# Nanobody variants against a halobacterial ArsR family regulator

A phenylalanine on a glutamate-rich helix is the most distinctive residue of this site on an ArsR family transcriptional regulator from Halobacteria. The binder was a nanobody (VHH). All structures and binding outcomes were predicted by computer, and none was measured.

Target sequence: MPTEIKRDGPENDDAYSDDAPLTHVFGESGKVKILSALLSERDHDLTISDIHKISGVARSTVYENIGELQEMGLVVKTRERGGSQMYQINTDNEIVDHISKVEELAFERLLELER

Starting nanobody: QVQLQESGGGLVQAGGSLRLSCAASGRTSSIYVMGWFRQAPGKEREFVAAISWLSGSTNYADSVKGRFTISRDNAKNTVYLQMNSLKPEDTAVYYCAAGTYYGGSGPQFYWGQGTQVTVSS

Numbering is sequential along each chain rather than by an antibody scheme. Initially, binder Tyr32, Val33, Tyr101, Pro107 and Phe109 surrounded target Phe107, while CDR2 hydrogen-bonded to target Glu104, Glu108 and Glu112. Each candidate changed the best nanobody so far, called the template, and was compared with it.

## Tyr102 to Arg and Pro107 to Ile

In CDR3, Tyr102 grazed target Ser40 and Glu41, and Pro107 rested on target Asp19 and Phe107. Together the changes were predicted to boost binding greatly, and this candidate became the template. Arg102 formed a salt bridge with target Glu41. Ile107 added packing on target Ala20 and Pro21 and a backbone hydrogen bond to Asp19, plausibly through the amide hydrogen that proline lacks. Either change may have driven the gain.

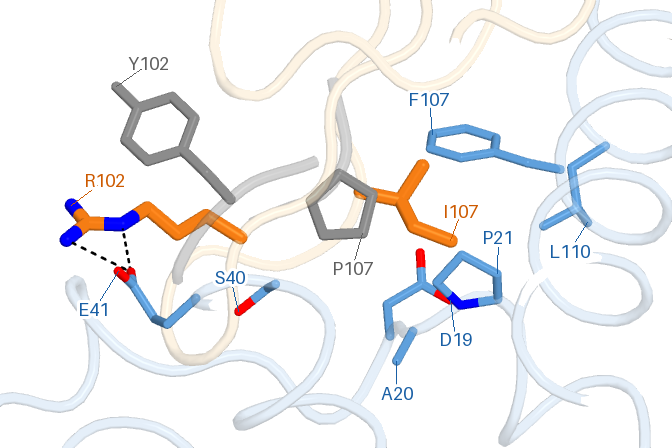
Tyr102 to Arg and Pro107 to Ile (old side chains gray, new ones orange), with target Asp19, Glu41 and Phe107 in blue. Dashes in these pictures mark polar contacts in a single prediction; the discussion ignores those that don't recur across predictions.

## Ser55 to Ala and Ser57 to Arg

In CDR2, Ser55 hydrogen-bonded to target Lys101 and Glu104, and Ser57 to target Glu108. Predicted affinity fell sharply. Arg57 made a salt bridge with target Glu108, but Ala55 kept only its backbone bond and binder Ser52 lost a bond to Glu108. The added charge apparently could not replace the serine network.

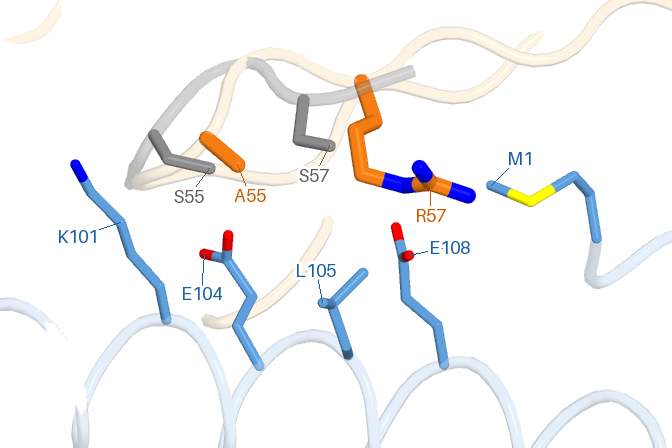
Ser55 to Ala and Ser57 to Arg, with target Lys101, Glu104 and Glu108.

## Tyr32 to Ile and Ser55 to Arg

Tyr32 in CDR1 packed on target Glu103 and Phe107 and hydrogen-bonded to Glu103, while Ser55 bonded to target Lys101 and Glu104. The pair was predicted to be strongly deleterious. Ile32 reached only target Phe107, and Arg55 traded the serine's bonds for a salt bridge with Glu104. Either loss could have contributed.

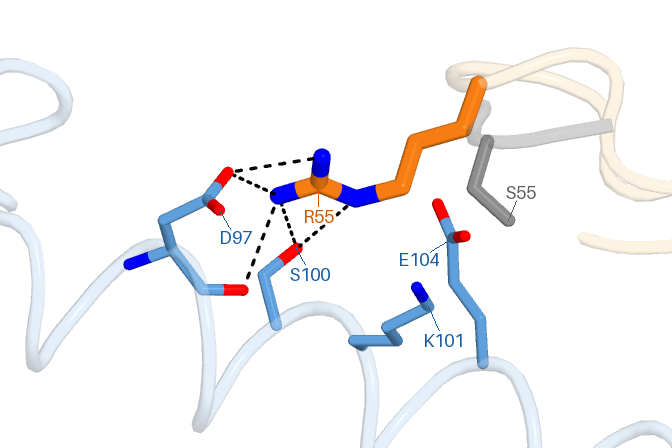
Ser55 to Arg, with target Lys101 and Glu104.

## Tyr32 to Lys

Tyr32, which touched target Glu103 and Phe107, was next changed alone. This was predicted to destabilize the complex substantially. Lys32 packed on target Phe107 without pairing with Glu103. The pose shifted and CDR3 lost its bonds to target Ser40 and Glu41, suggesting that the tyrosine helped seat this template.

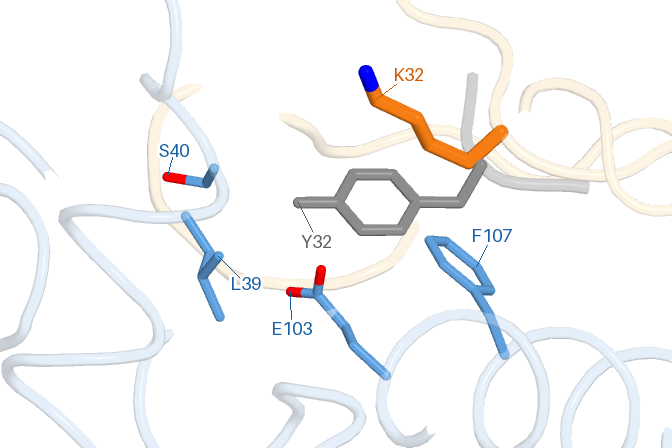
Tyr32 to Lys, with target Glu103 and Phe107.

## Met34 to Tyr and Ile107 to Lys

Met34 in CDR1 scarcely reached target Leu111, whereas Ile107 lay against target Asp19, Ala20, Pro21 and Phe107. The candidate was expected to reduce affinity markedly. Tyr34 remained peripheral. Lys107 reached target Leu110 but lost Ala20, Pro21 and the backbone bond to Asp19. A charge may suit this largely nonpolar patch poorly, although position 34 usually faces the nanobody core and could also have mattered.

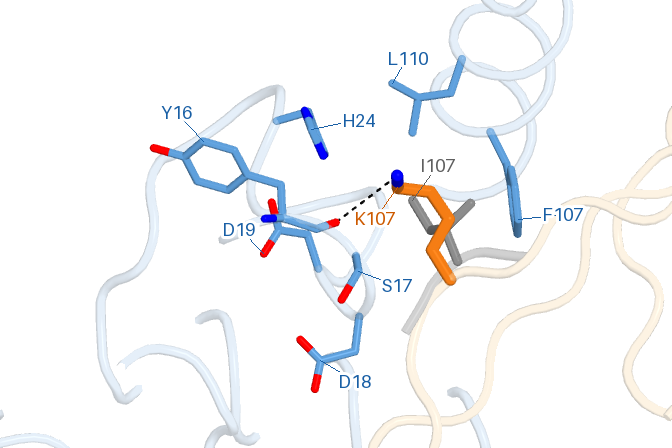
Ile107 to Lys, with target Asp19, Phe107 and Leu110.

## Met34 to Trp and Phe109 to Arg

Met34 had little target contact, while Phe109 in CDR3 covered target Phe107, Leu110, Leu111 and Glu114. The changes were predicted to diminish binding severely. In a shifted pose, Trp34 brushed target Leu113, and Arg109 held only Leu111, by packing and a bond to its backbone. Lost hydrophobic cover or crowding by tryptophan could explain the result.

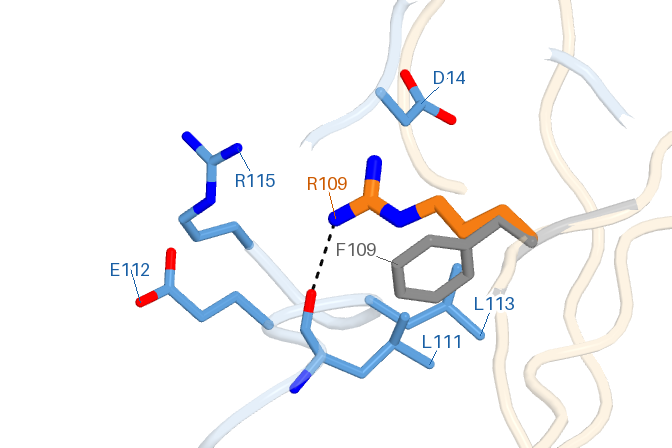
Phe109 to Arg, with target Leu111 and Leu113 and the old binder laid onto the new pose.

## Val33 to Tyr and Gly103 to Leu

Val33 in CDR1 packed on target Phe107, Glu108 and Leu111, and the backbone of Gly103 in CDR3 bonded to target Ser40. Predicted affinity dropped steeply. The nanobody adopted a different pose, with Tyr33 on target Met1 and Pro2. Leu103 kept the Ser40 bond and packed on target Ala20, Ser36, Ala37 and Ile54. At least one side chain was probably too large for the original arrangement.

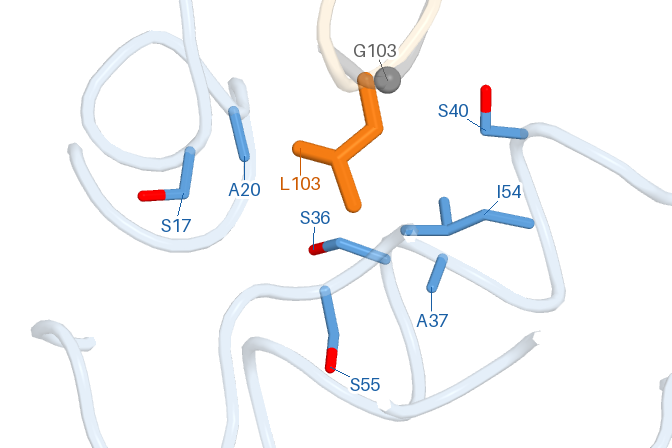
Gly103 to Leu, with target Ala20, Ser36, Ala37, Ser40 and Ile54.

## Phe109 to Ile

Phe109 spanned target Phe107, Leu110, Leu111 and Glu114. Its replacement was predicted to be neutral, and the template was retained. Ile109 kept all these contacts except Leu110, suggesting that nonpolar bulk mattered here more than aromaticity.

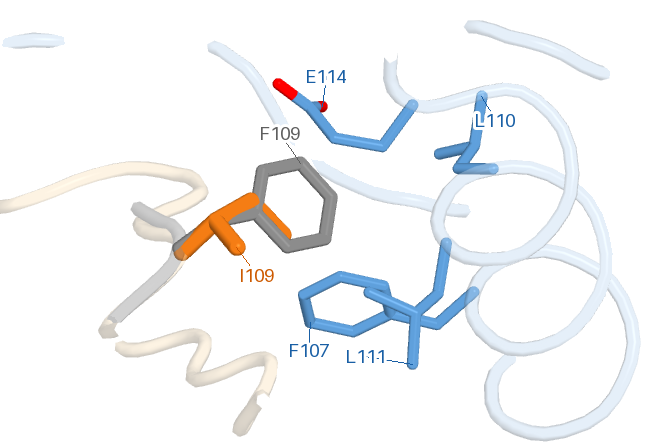
Phe109 to Ile, with target Phe107, Leu110, Leu111 and Glu114.

## Thr100 to Lys and Gly104 to Tyr

In CDR3, Thr100 skimmed target Phe107, and Gly104 made backbone bonds with target Ser17 and Ile54. The pair was predicted to destabilize the complex greatly. Lys100 stayed marginal, while Tyr104 kept both bonds and added packing on target Tyr16. These local contacts did not explain the decline, though elsewhere binder Ser55 and Ser57 each lost a hydrogen bond.

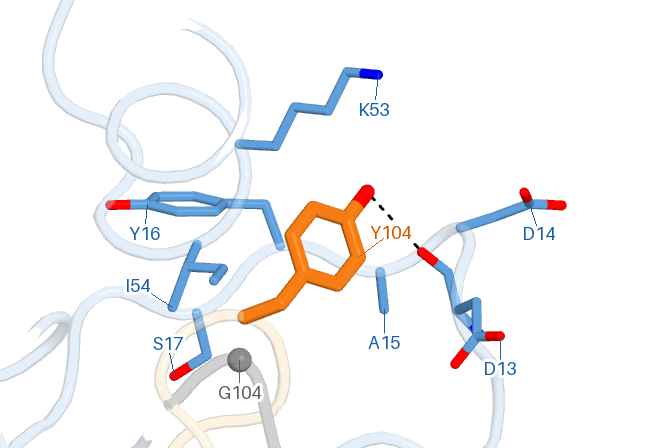
Gly104 to Tyr, with target Tyr16, Ser17 and Ile54.

## Ser55 to Val

Ser55 hydrogen-bonded through its side chain to target Lys101 and Glu104. Valine was expected to reduce affinity. It packed on target Lys101 and Leu105 and kept the backbone bond to Glu104, but the pose shifted and binder Val33 and Phe37 left target Leu111. Together with the alanine and arginine candidates, this suggested a preference for a small hydroxyl beside the glutamate.

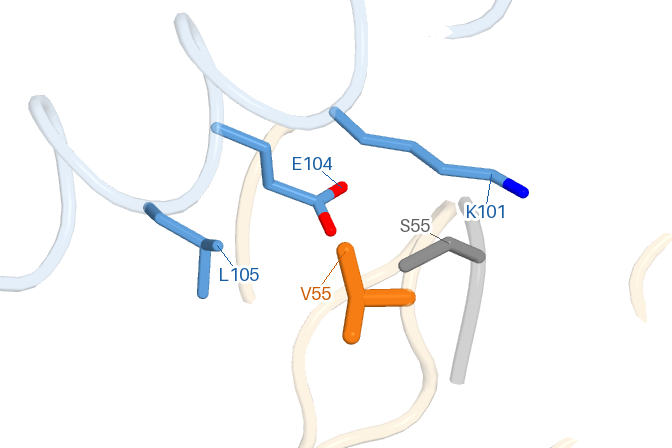
Ser55 to Val, with target Lys101, Glu104 and Leu105.

## Val33 to Asp and Gly99 to Glu

Val33 sat against target Phe107, Glu108 and Leu111, and Gly99 in CDR3 lay at the edge of Phe107. The combination was predicted to be highly deleterious. No reliable pose emerged. Carboxylates would probably be costly to bury against hydrophobic residues on an already acidic helix.

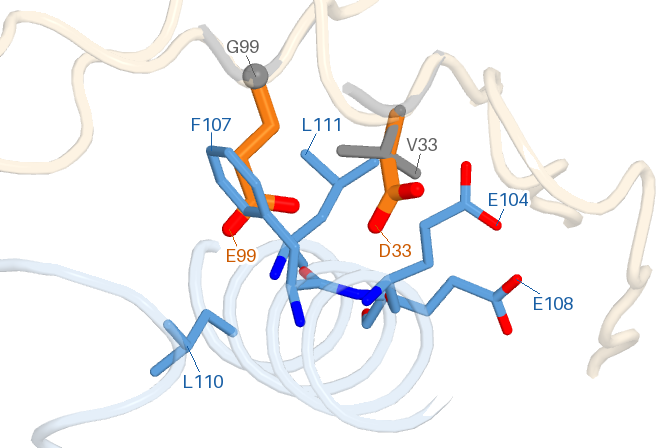
Val33 to Asp and Gly99 to Glu, laid onto the template's pose, with target Phe107, Glu108 and Leu111.

## Ser52 to Gly and Phe109 to His

Ser52 in CDR2 packed on target Glu104 and Glu108 and bonded to the latter, while Phe109 covered the patch around target Phe107. Predicted affinity fell by a wide margin. Gly52 made almost no contact. His109 hydrogen-bonded to target Glu114 but left Phe107, so polarity at 109, the missing hydroxyl at 52, or both may have been responsible.

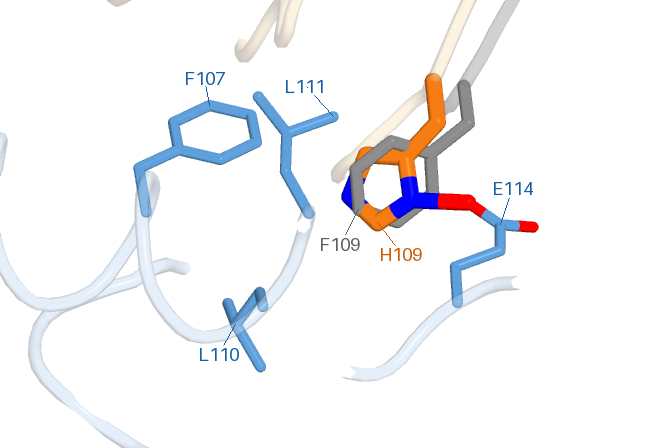
Phe109 to His, with target Phe107, Leu110, Leu111 and Glu114.

## Gly103 to Ala

Gly103 engaged target Ser40 through its backbone. Adding a methyl group was predicted to be beneficial, and this candidate became the template. Ala103 kept that bond, packed on target Ala37 and gained a backbone bond to target Arg7. The methyl probably filled a small space and may have stiffened the loop.

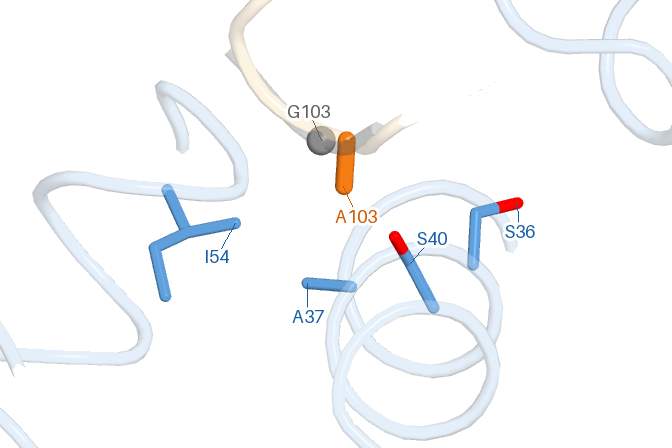
Gly103 to Ala, with target Ala37 and Ser40.

## Ser52 to Asp and Tyr101 to Arg

Ser52 bonded to target Glu108, and Tyr101 in CDR3 packed on target Ala20, Pro21 and Phe107. The changes were predicted to diminish binding drastically. The complex could not be modelled with confidence. Aspartate would face two target glutamates and arginine a nonpolar patch, and either mismatch might have sufficed.

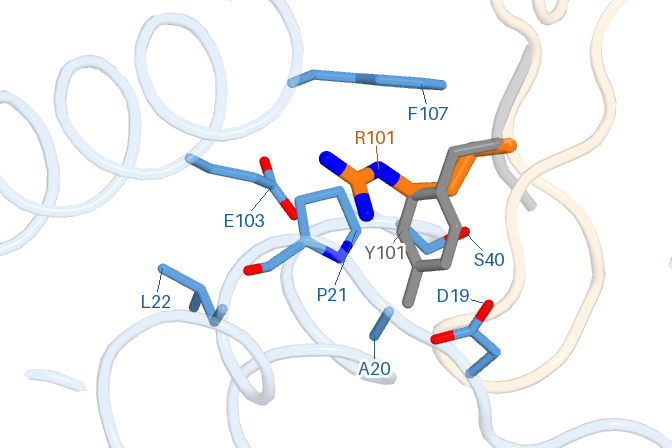
Tyr101 to Arg, laid onto the template's pose, with target Ala20, Pro21 and Phe107.

## Tyr32 to Leu and Ser52 to Gly

In this template Tyr32 packed on target Glu103 and Phe107 without a hydrogen bond, and Ser52 still bonded to target Glu108. Predicted affinity was essentially unchanged, and neither change was kept. Leu32 preserved both packing contacts, and Gly52 retained a backbone bond to target Glu108. Neither the ring nor the serine hydroxyl appeared essential in this setting.

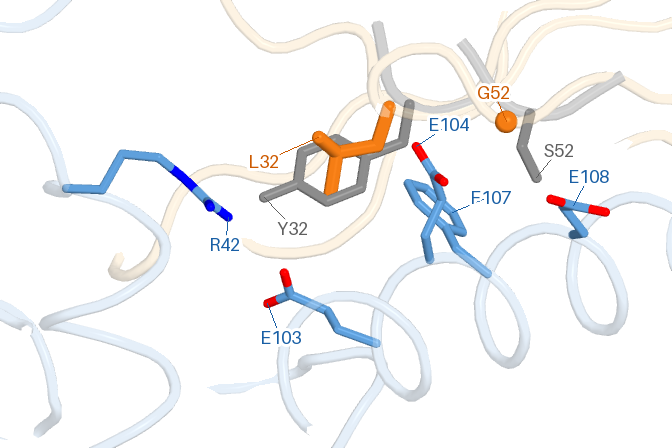
Tyr32 to Leu and Ser52 to Gly, with target Glu103, Phe107 and Glu108.

## Gly106 to Gln

Gly106 in CDR3 only brushed target Ser17 and Asp19. Glutamine was expected to reduce affinity considerably. It gained no firm contact, and binder Arg102 and Ala103 lost touch with target Arg7. The loop may need a backbone shape that glycine adopts most easily.

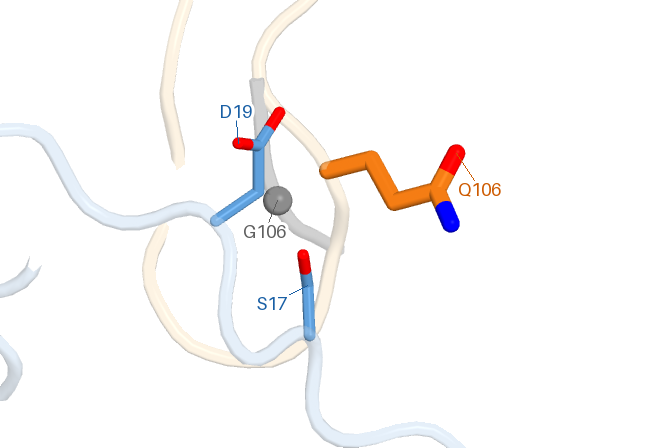
Gly106 to Gln, with target Ser17 and Asp19.

## Tyr101 to Phe and Ser105 to Gly

Tyr101 lay on target Ala20, Pro21 and Phe107, while Ser105 in CDR3 grazed target Arg7 and Ser17. The pair was predicted to destabilize the complex strongly. The pose shifted, Phe101 exchanged target Ala20 for Glu103, and binder Arg102 lost its salt bridge. Gly105 remained peripheral. Either missing hydroxyl, or the added flexibility, may have unsettled CDR3.

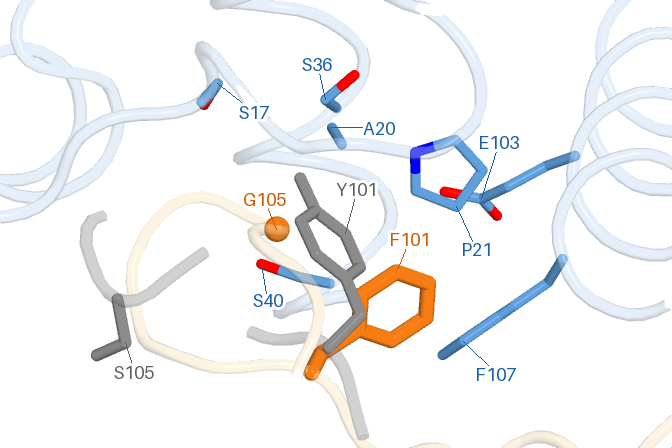
Tyr101 to Phe and Ser105 to Gly, with target Ala20, Pro21, Glu103 and Phe107.

## Gly35 to Ser and Gly99 to Ala

Gly35 in CDR1 and Gly99 barely reached target Leu111 and Phe107, respectively. A large fall in affinity was predicted. Ala99 packed on target Phe107 and Ser35 made no stable contact, while a shift in pose pulled binder Val33 and Phe37 off target Leu111. One or both glycines probably left room for the helix to sit close.

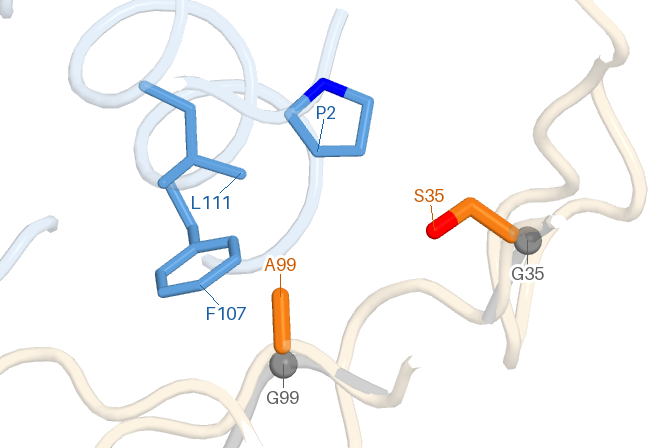
Gly35 to Ser and Gly99 to Ala, with target Phe107 and Leu111 and the old binder laid onto the new pose.

## Tyr32 to Lys and Leu54 to Ile

Tyr32 packed on target Glu103 and Phe107, and the backbone of Leu54 in CDR2 bonded to target Glu104. The pair was predicted to enhance affinity and was carried forward. Lys32 touched only target Phe107, Ile54 had no steady contact, and the contacts with target Arg7 disappeared. The gain was not evident from these contacts. Since Lys32 alone had been predicted to be deleterious earlier, its effect may depend on binder Ile54, Ala103 or both.

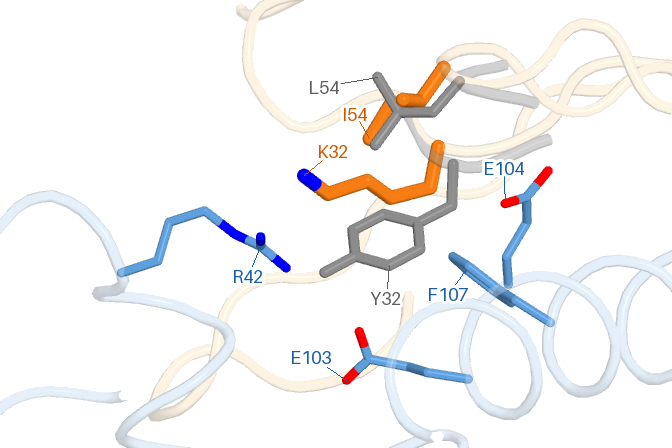
Tyr32 to Lys and Leu54 to Ile, with target Glu103, Glu104 and Phe107.

## Final design and preferences of the site

That last candidate was the best overall: QVQLQESGGGLVQAGGSLRLSCAASGRTSSIKVMGWFRQAPGKEREFVAAISWISGSTNYADSVKGRFTISRDNAKNTVYLQMNSLKPEDTAVYYCAAGTYRAGSGIQFYWGQGTQVTVSS

It differed from the start at Lys32, Ile54, Arg102, Ala103 and Ile107. Its interface was modelled confidently, and its predicted affinity was far higher.

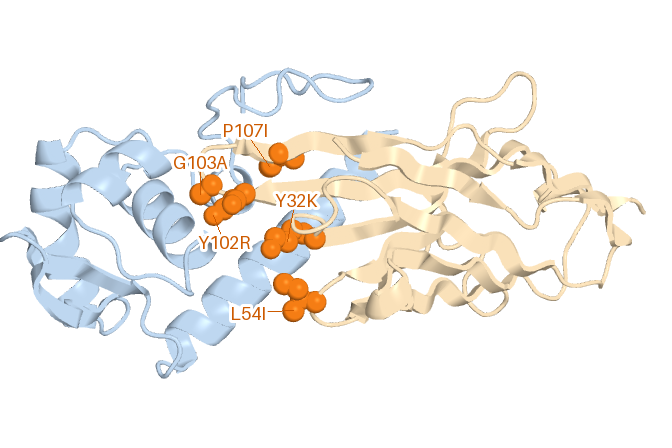
The final complex, with the target pale blue, the binder pale orange and side chains that differ from the start as orange spheres.

The predictions favored nonpolar cover for target Phe107 and its neighbors Ala20, Pro21 and Leu111. On the binder, this meant valine at 33, tyrosine at 101, isoleucine at 107 and phenylalanine or isoleucine at 109, supported by framework Phe37. Around that core, they favored Ser55 at target Glu104, Arg102 opposite target Glu41 and a small Ala103 against target Ala37. Binder position 32 accepted tyrosine, leucine or lysine, depending on context.

The predictions argued against charges at binder positions 33, 101, 107 and 109, acids facing the glutamate-rich helix, and arginines in place of the CDR2 serines. They also disfavored enlarging binder glycines 35, 99, 104 and 106. Apart from Gly106, these warnings came from paired changes, so they apply less certainly to any single position.